An arginine stood at one edge of the site, its positive charge paired with two acidic side chains of the starting binder. It belonged to the target, an RNA polymerase sigma-70 region 2 domain-containing protein from Clostridium tyrobutyricum, and the design set against it was a helical minibinder of 64 residues. All structures and effects here were computed, with each verdict resting on a predicted interface rather than an experiment.

Target sequence: MQYTEEGLKNLIEGIKKRDNDFIYTLQMDFIGAMKDQYYKYIGKEFGNSDEDDVINISLHKIVSSIHMFRGNTWKEFKGYVFKIIINTVINYRRTLMRKANAEILEYSYHNITESLENKVISKIIYSYIIENSNLSKRENEYKMAILKHGSIEEYLRENDGNPRALNQAGYRMRQKLRKTMEEHGIKFDF

Starting binder: MDFADRLLDLIGVDSPDRLEAVDRVFFEFMEELGDEADPEDVRRLLKAYNIAITIIEDDERRRR

Predicted complex (target, then binder):
């Protein structure tokens, strides 16, 4: 759904006044996005039992924060609303993950109670992800640029290179790390 | 605020350098892991990293 600048102003003003017709319009405009983000970050792993609750929380947060929106285009407004939807879904996911981790920790804690053993396990998990991602030479260069210099820009002040090539290497690195984490998440319970 | 929460908070920062910042927090935690990290903190960080890079990359695609 797209709005003209005038149509968007009318929608926002109606929401500010808590006019139910405009709040319903907001809900209809974004219900698909709310369901999509819920499925992507919660529903795939935890099922759909909380979907209505997360949708309602998202809607209330959008309405309660509408006075803080400073833009005037549909693209800006959509971005603002999506940020609220995504933050709501992530916060709710954090709650679900903390509950699940507490249950798993109780089950497994007896087997990983020693502090030294835990530190070794932590290093093994990290090393396993890095080693199984098969990062290229350029992707490792990006990693070192961030780790040692904080940014591509700072790295290139002291080193020769192409900022576009390093930025692309960062993208490829993140895709490889994500793939490894998703393929091996069950093994490390994440 | 722990490292996983720092990663998730970066999702909301309106900056073109969000992904570099996410990567920096991730690598800083791993560099500092030493003997101090709890395995649950490592798991939380890895989950947060995957979530953060997914959301930020999706957001950047929608801006195009």
């Amino acid at each position: 759904m797209q709005y003209t600048e005038e149509g968007l102003k009318n929608l926002i003003e109606g929401i500010k006044k808590r006019d139910n017709d405009f709040i319903y319009t907001l809900q209809m405009d974004f219900i698909g996005a709310m369901k999509d983000q819920y499925y992507k970050y919660i529903g795939k792993e935890f099922g759909n039992s909380d979907e209505d609750d997360v949708i309602n929380i998202s809607l209330h947060k959008i309405v309660s924060s509408i006075h803080m929106f400073r833009g005037n285009t549909w693209k800006e407004f959509k971005g603002y609303v999506f940020k609220i939807i995504i933050n709501t879904v992530i916060n709710y996911r954090r709650t679900l993950m903390r509950k699940a981790n507490a249950e798993i920790l109780e089950y497994s804690y007896h087997n990983i109670t020693e502090s030294l053993e835990n530190k070794v396990i932590s290093k093994i998990i990290y090393s396993y992800i890095i080693e199984n991602s098969n990062l290229s030479k350029r992707e490792n260069e990006y990693k070192m640029a961030i780790l040692k210099h904080g940014s591509i820009e700072e790295y290139l002040r002291e080193n020769d290179g192409n900022p576009r090539a390093l930025n692309q290497a960062g993208y490829r690195m993140r895709q490889k790390l994500r793939k490894t984490m998703e393929e091996h998440g069950i093994k490390f319970d994440f | 605020m722990d490292f996983a929460d720092r990663l998730l908070d970066l999702i909301g920062v309106d900056s073109p350098d969000r992904l570099e910042a996410v990567d920096r927090v991730f690598f800083e935690f791993m560099e500092e892991l030493g003997d101090e990290a709890d395995p649950e903190d490592v798991r939380r960080l890895l989950k947060a990293y995957n979530i953060a890079i997914t959301i930020i990359e999706d957001d950047e695609r929608r801006r195009r």

That arginine was the target's Arg174, held by binder Asp23 and Glu57. The binder's second helix ran past target Tyr142, Lys143, Ile146 and Leu147, while its third lay along the mostly nonpolar surface of target Ile125, Leu177 and Met181. Below, all mutations are in the binder, and residues numbered above 64 are the target's. Each mutant was built on and compared with the baseline, the best design up to that point.

The first mutant, p.Asp5Gly with p.Glu40Leu and p.Tyr49Leu, was predicted to be harmful. Positions 5 and 40 had no stable contact with the target before or after. Tyr49 had rested on Leu177 and Met181, whereas the smaller leucine only grazed Met181, and the binder shifted. Poorer coverage of this nonpolar patch was a plausible cause, although glycine could also have loosened the first helix.

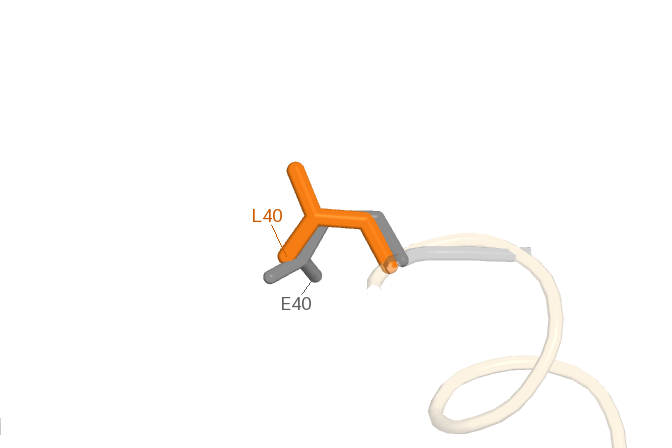
The p.Glu40Leu site, with the old binder laid onto the new pose and no target residue near enough to draw; close-ups show old side chains in gray, new ones in orange and target residues in blue. Throughout, dashed lines are the polar contacts of just the one model drawn; the description keeps to bonds found in a majority of the models.

The pair p.Leu46Met and p.Lys47Arg was disfavored by the calculation. In the third helix, Leu46 had touched Met181 and Phe190; methionine kept Met181 and reached Tyr126, Ile129 and Ile186. Position 47 stayed marginal. The binder moved, however, losing the hydrogen bond from the Ala37 backbone to Ser122 and the Glu57 salt bridge to Arg174, which may have outweighed the new packing.

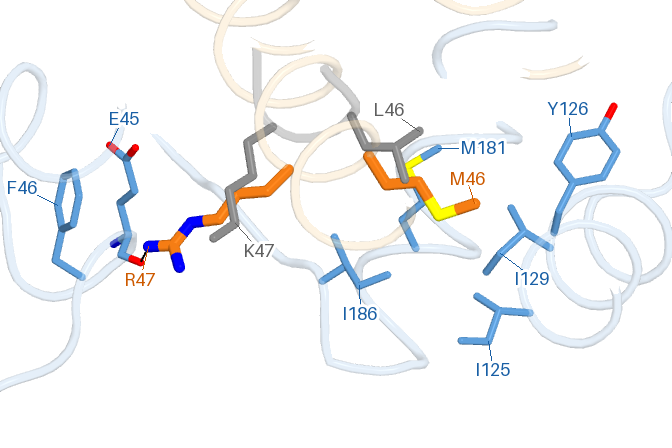
p.Leu46Met and p.Lys47Arg beside target Ile125, Tyr126, Ile129, Met181 and Ile186.

Together, p.Asp5Trp, p.Asp23Phe and p.Lys47Asn were expected to reduce affinity sharply. The model could not place this mutant reliably. Of the replaced residues, only Asp23 had been firmly engaged, with a hydrogen bond to Tyr142 and a salt bridge to Arg174. Phenylalanine can form neither, making it the likeliest culprit.

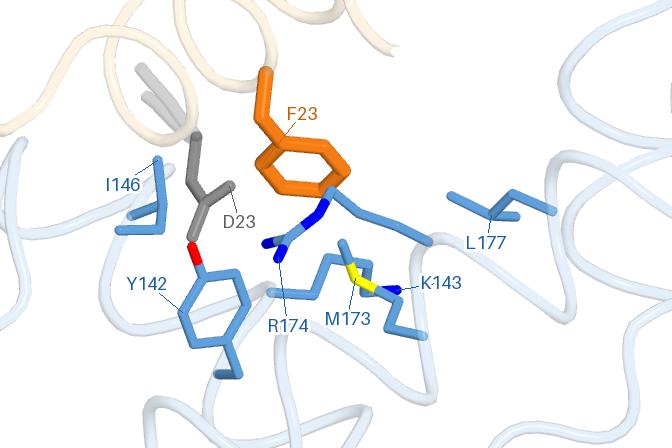
p.Asp23Phe among target Tyr142, Lys143, Ile146 and Arg174.

Combining p.Val22Ala, p.Arg24His and p.Asn50Tyr was predicted to boost binding, and this mutant became the baseline. Asn50 had scarcely reached Arg178, Met181 and Glu182, but tyrosine lay against them and hydrogen-bonded to Glu182. His24 kept the packing on Ile146 and Gly150 without the arginine's bond to the Gly150 backbone, and position 22 remained off the interface. As the pose adjusted, Leu46 traded Met181 for Ile129. The tyrosine seemed the main contributor, though it was not tested alone.

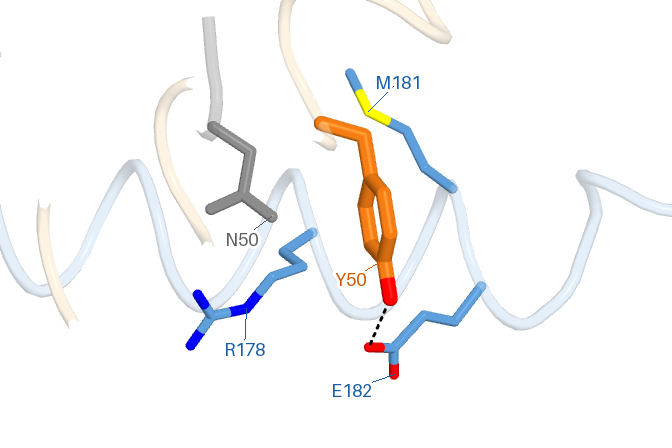
p.Asn50Tyr with target Arg178, Met181 and Glu182.

A mutant carrying p.His24Val, p.Val42Leu, p.Ile51His and p.Arg62Asp was predicted to be harmless but no improvement, so the baseline stayed. Val24 met the same residues as histidine, and Leu42 added Tyr126 to its neighbors Ser122 and Ile125. His51 only brushed Phe188, and position 62 remained free. In the shifted pose, Asp35 gained a salt bridge to Lys123 while Glu20 left Ile152, so gains and losses may have canceled.

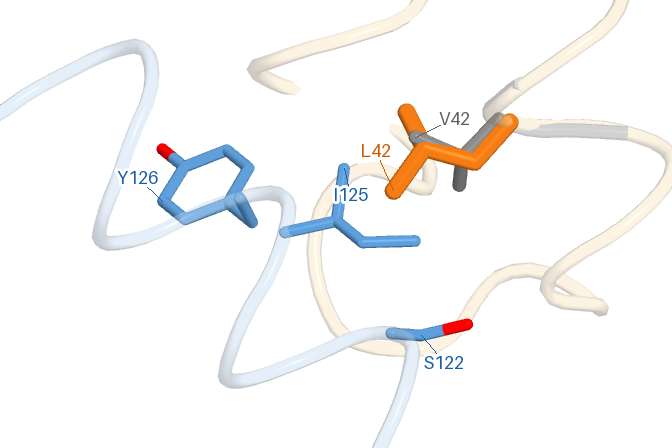
p.Val42Leu near target Ser122, Ile125 and Tyr126, with the old binder laid onto the new pose.

Introducing p.Leu8Met and p.Leu46Tyr was predicted to diminish binding. Position 8 lay away from the target. Tyr46 kept the leucine's contact with Ile129, added Ile125 and Met181, and hydrogen-bonded to the backbone at Ile125 and Tyr126. These extra contacts did not explain the decline, though the accompanying shift suggested that a rigid, polar-tipped ring fitted awkwardly.

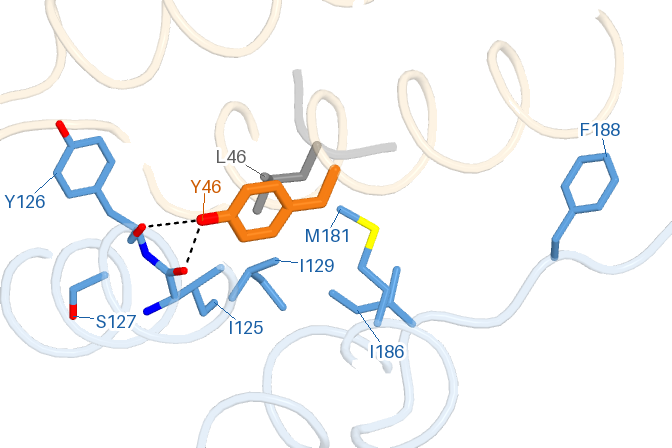
p.Leu46Tyr among target Ile125, Tyr126, Ile129 and Met181.

The calculation strongly disfavored p.Leu19Asp, p.Asp23Tyr, p.Glu31Leu and p.Tyr50Asp in combination. No dependable pose emerged. Leu19 and Asp23 had both lain against Arg174, Glu31 against Leu147, and Tyr50 against the helix bearing Glu182. Losing the Asp23 salt bridge and bringing an acid near Glu182 were both plausible liabilities, but could not be separated.

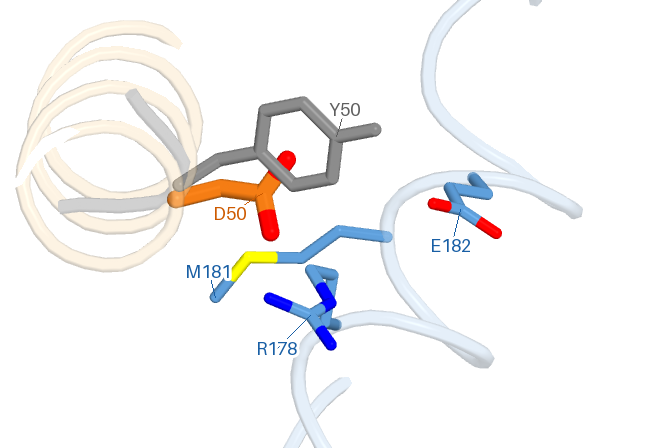
p.Tyr50Asp laid onto the earlier design's pose, by target Arg178, Met181 and Glu182.

The set p.Ala21Gln, p.Arg43Leu, p.Leu46Met and p.Ile55Lys was expected to enhance affinity and was carried forward. Leu43 packed on Ile125 as arginine had, without bringing a charge to that nonpolar surface. Met46 extended from Ile129 to Ile125, Tyr126 and Ile186, while positions 21 and 55 made no lasting contact. The binder resettled, and Glu31 gained a hydrogen bond to Tyr126 and a salt bridge to Lys143, though some packing was lost, including Tyr49 on Leu177. Since Met46 had also appeared in a disfavored mutant, its value probably depended on its surroundings.

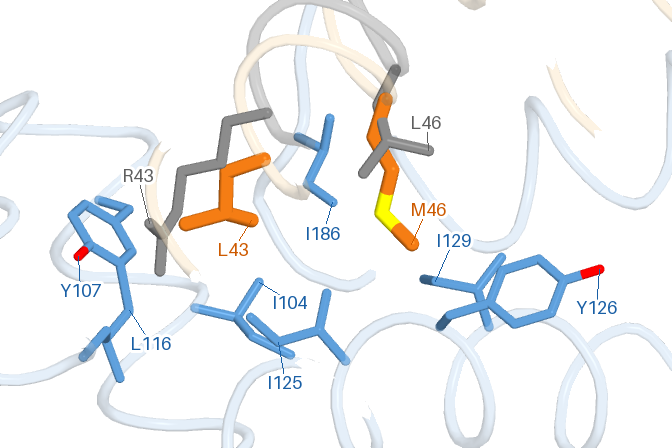
p.Arg43Leu and p.Leu46Met with target Ile125, Tyr126, Ile129 and Ile186.

Adding p.Gly34Ile and p.Tyr49Trp was predicted to be helpful, and both entered the baseline. Near the end of the second helix, Gly34 had hardly touched Ser122, whereas isoleucine lay against Ser122, Lys123 and Tyr126. Tyr49 had been left with only Met181, and tryptophan also spanned Arg174, Leu177 and Arg178. Either larger side chain could have helped by filling vacant space, apparently offsetting losses such as the salt bridge from Glu36 to Lys119.

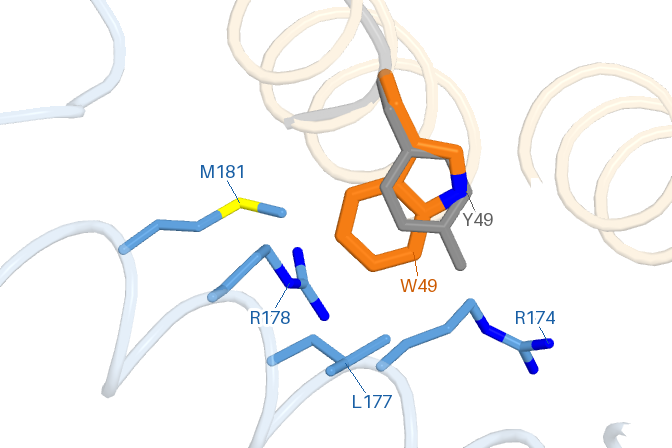
p.Tyr49Trp against target Arg174, Leu177, Arg178 and Met181, with the old binder laid onto the new pose.

With p.Phe27Leu, p.Met46Ser, p.Tyr50Phe and p.Lys55Ala, affinity was expected to fall. Serine was too short to preserve the methionine's packing around Ile125 and Ile129, and Phe50 lacked the hydroxyl that had bonded to Glu182. Leu27 exchanged Leu147 and Met173 for Ile146, while Ala55 gave up a faint touch on Phe190. The vacated space at 46 and the missing hydrogen bond were reasonable suspects.

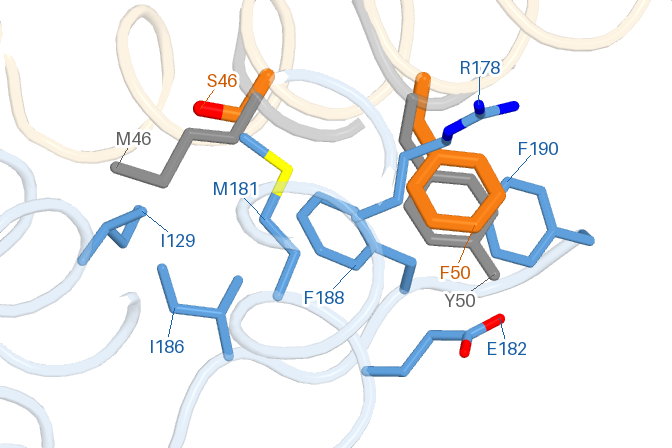
p.Met46Ser and p.Tyr50Phe near target Ile129, Arg178, Met181, Glu182 and Phe188.

A large predicted drop in binding followed p.Glu28Val, p.Met30Val, p.Glu32Phe and p.Trp49Ser. The mutant's placement was too uncertain to read contacts from. Serine removed the broad ring that had covered Leu177 and Met181, and valine shortened the side chain that had reached Tyr126. Both replaced glutamates had been near Leu147. Lost packing was the probable cause, perhaps compounded by valine's poor fit in helices.

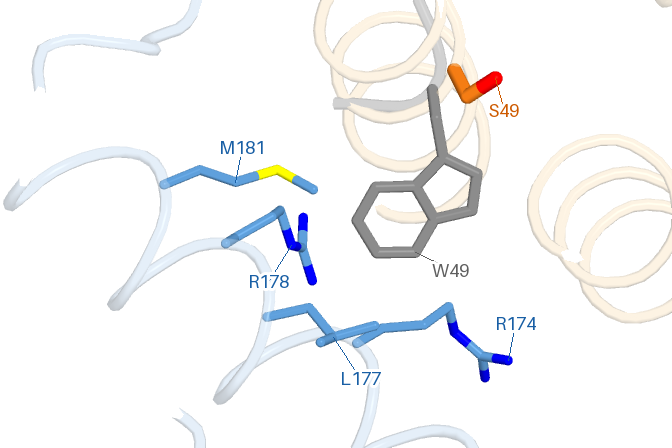
p.Trp49Ser laid onto the earlier design's pose, facing target Arg174, Leu177, Arg178 and Met181.

The calculation was essentially indifferent to p.Phe3Pro, p.Pro39Val, p.Asp41Glu and p.Val42Ile, which were not kept. At the start of the third helix, Val39 held on to Ile121, exchanged Asn118 for Leu116 and Ile125, and made a backbone hydrogen bond to Ser122. Ile42 retained Ser122 but lost Ile125, and positions 3 and 41 stayed clear of the target. Similar nonpolar side chains appeared simply to redistribute the packing.

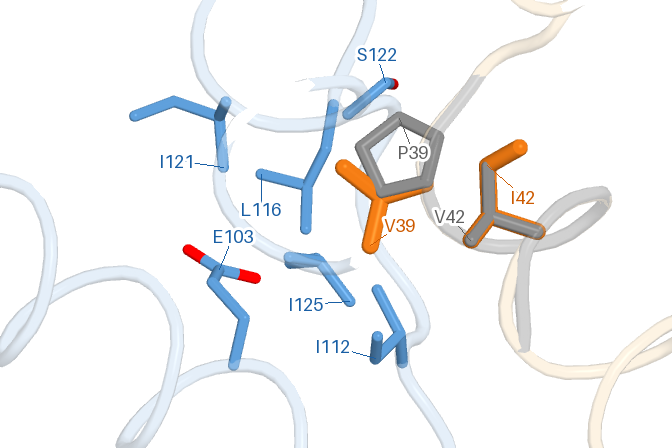
p.Pro39Val and p.Val42Ile near target Leu116, Ile121, Ser122 and Ile125, with the old binder laid onto the new pose.

Predicted binding was about the same with p.Phe27Leu, p.Glu40Ser and p.Leu43Phe, leaving the baseline in place. Leu27 again packed on Lys143 and Ile146, Phe43 kept Ile186 while trading Ile125 for Phe188, and position 40 stayed out of contact. Leucine was thus tolerated at 27 in this setting, which suggested that its companions accounted for the earlier decline.

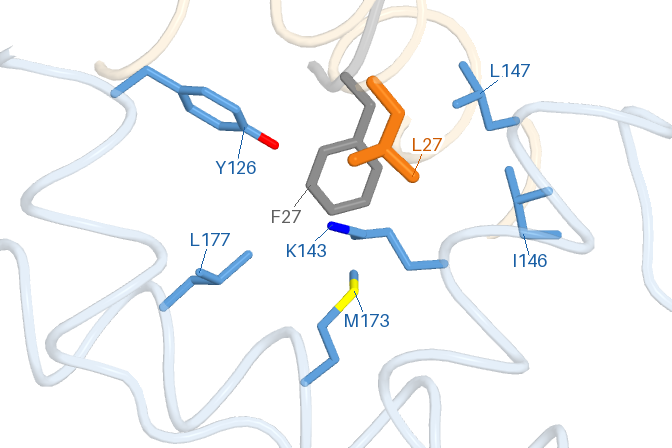
p.Phe27Leu among target Lys143, Ile146, Leu147 and Met173.

The combination of p.His24Glu, p.Arg44Trp, p.Tyr50Arg and p.Glu57Arg was predicted to be very harmful. It yielded no trustworthy arrangement of the two proteins. Glu57 had formed salt bridges with Arg174 and Arg178, and Tyr50 had lain on Arg178, so arginines at both positions would probably be repelled. His24 had packed on Ile146 and Gly150, and Arg44 had no stable partner; their share in the result was unknown.

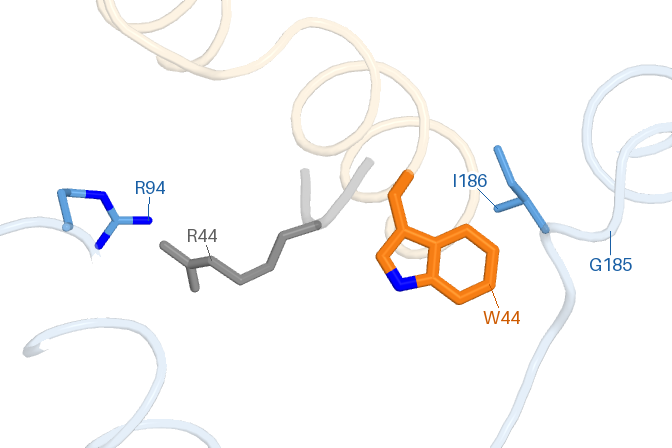
p.Arg44Trp laid onto the earlier design's pose, near target Arg94, Gly185 and Ile186.

The mutant with p.Glu40Arg, p.Val42Tyr and p.Lys55Phe was disfavored by the calculation. Arg40 and Phe55 found new partners in Leu105 and Arg93, outside the main site. Tyr42 kept Ser122 but lost the valine's contact with Ile125, and the nearby Ala37 backbone bond to Ser122 disappeared. Because isoleucine at 42 had lost Ile125 without penalty, crowding of the loop by the bulky ring seemed a better explanation.

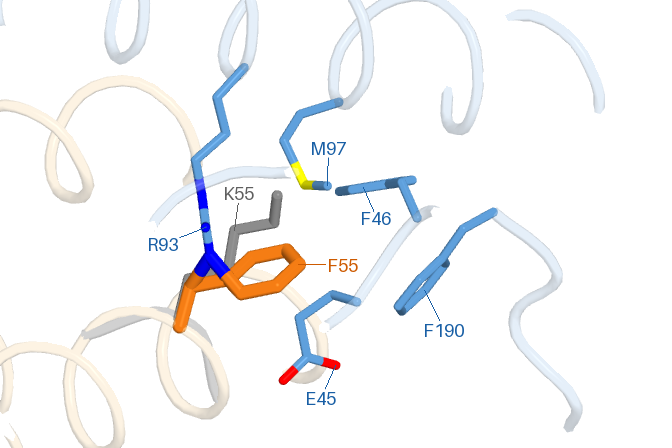
p.Lys55Phe near target Arg93, Met97 and Phe190, with the old binder laid onto the new pose.

Applied together, p.Glu28Tyr, p.Glu31Arg and p.Tyr50Met were predicted to diminish binding greatly. Arg31 retained only Leu147, losing the hydrogen bond to Tyr126 and the salt bridge to Lys143, whose charge it now shared. Met50 still packed on Arg178 and Phe188 and reached Met181 and Ile186, but made no bond to Glu182. Position 28 remained at the fringe of Leu147. Nonpolar contact apparently could not replace the lost polar pairings.

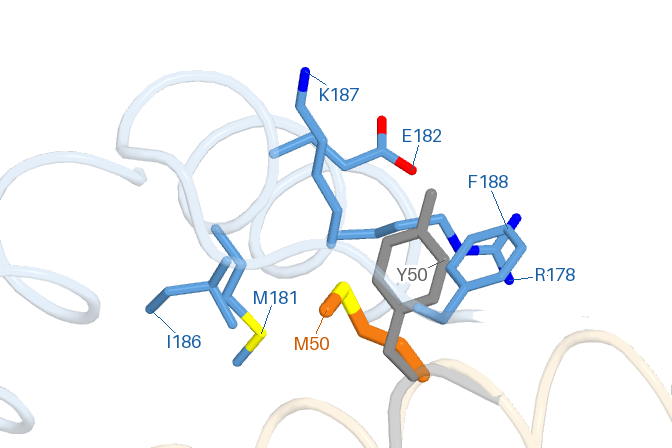
p.Tyr50Met with target Arg178, Met181, Glu182, Ile186 and Phe188.

The mutations p.Glu20His and p.His24Ser were predicted to be neutral and were not adopted. His20 gave up the glutamate's hydrogen bond to the Ile152 backbone, but bonded to Asn167 and added packing on Tyr142 and Ser151. The small Ser24 only skimmed Ile146 and Gly150. This edge of the interface seemed to accept more than one arrangement.

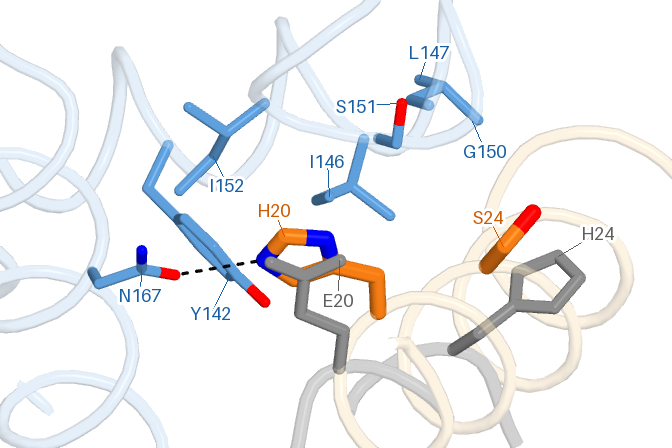
p.Glu20His and p.His24Ser near target Tyr142, Ile146, Gly150, Ile152 and Asn167.

The best design overall was therefore the baseline established by the ninth mutant. It carried p.Ala21Gln, p.Val22Ala, p.Arg24His, p.Gly34Ile, p.Arg43Leu, p.Leu46Met, p.Tyr49Trp, p.Asn50Tyr and p.Ile55Lys. Its interface was modelled with confidence, and it was predicted to bind far better than the starting design.

Final binder: MDFADRLLDLIGVDSPDRLEQADHVFFEFMEELIDEADPEDVLRLMKAWYIAITKIEDDERRRR

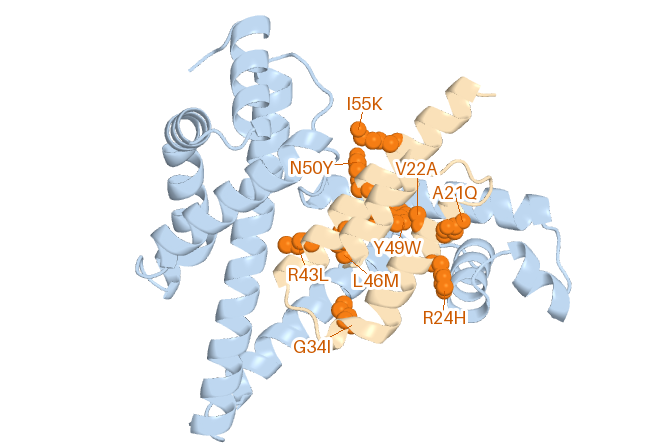
The whole final complex, with the target in pale blue, the binder in pale orange and side chains that differ from the start as orange spheres.

The predictions favored a well-filled nonpolar center bordered by matching charges, with the caveat that no mutation was tested singly. In the binder's third helix, they favored a large aromatic at 49 over target Leu177 and Met181, and tyrosine at 50 to lie along Arg178 and bond to Glu182. Flexible methionine at 46 suited the surface around Ile125 and Ile129 when accompanied by a nonpolar residue at 43. In the second helix, the preferred design had isoleucine at 34 against Ser122, Lys123 and Tyr126, and a hydrophobic residue at 27. Acids belonged at 23 for Tyr142 and Arg174, at 31 for Tyr126 and Lys143, and at 57 for Arg174 and Arg178.

Positions 20, 24 and 39 allowed some variety, as did 42 among aliphatic residues. The changes to avoid, by these calculations, were removing or reversing the three acids, shrinking 46 or 49, replacing Tyr50, and forcing tyrosine into 42 or 46.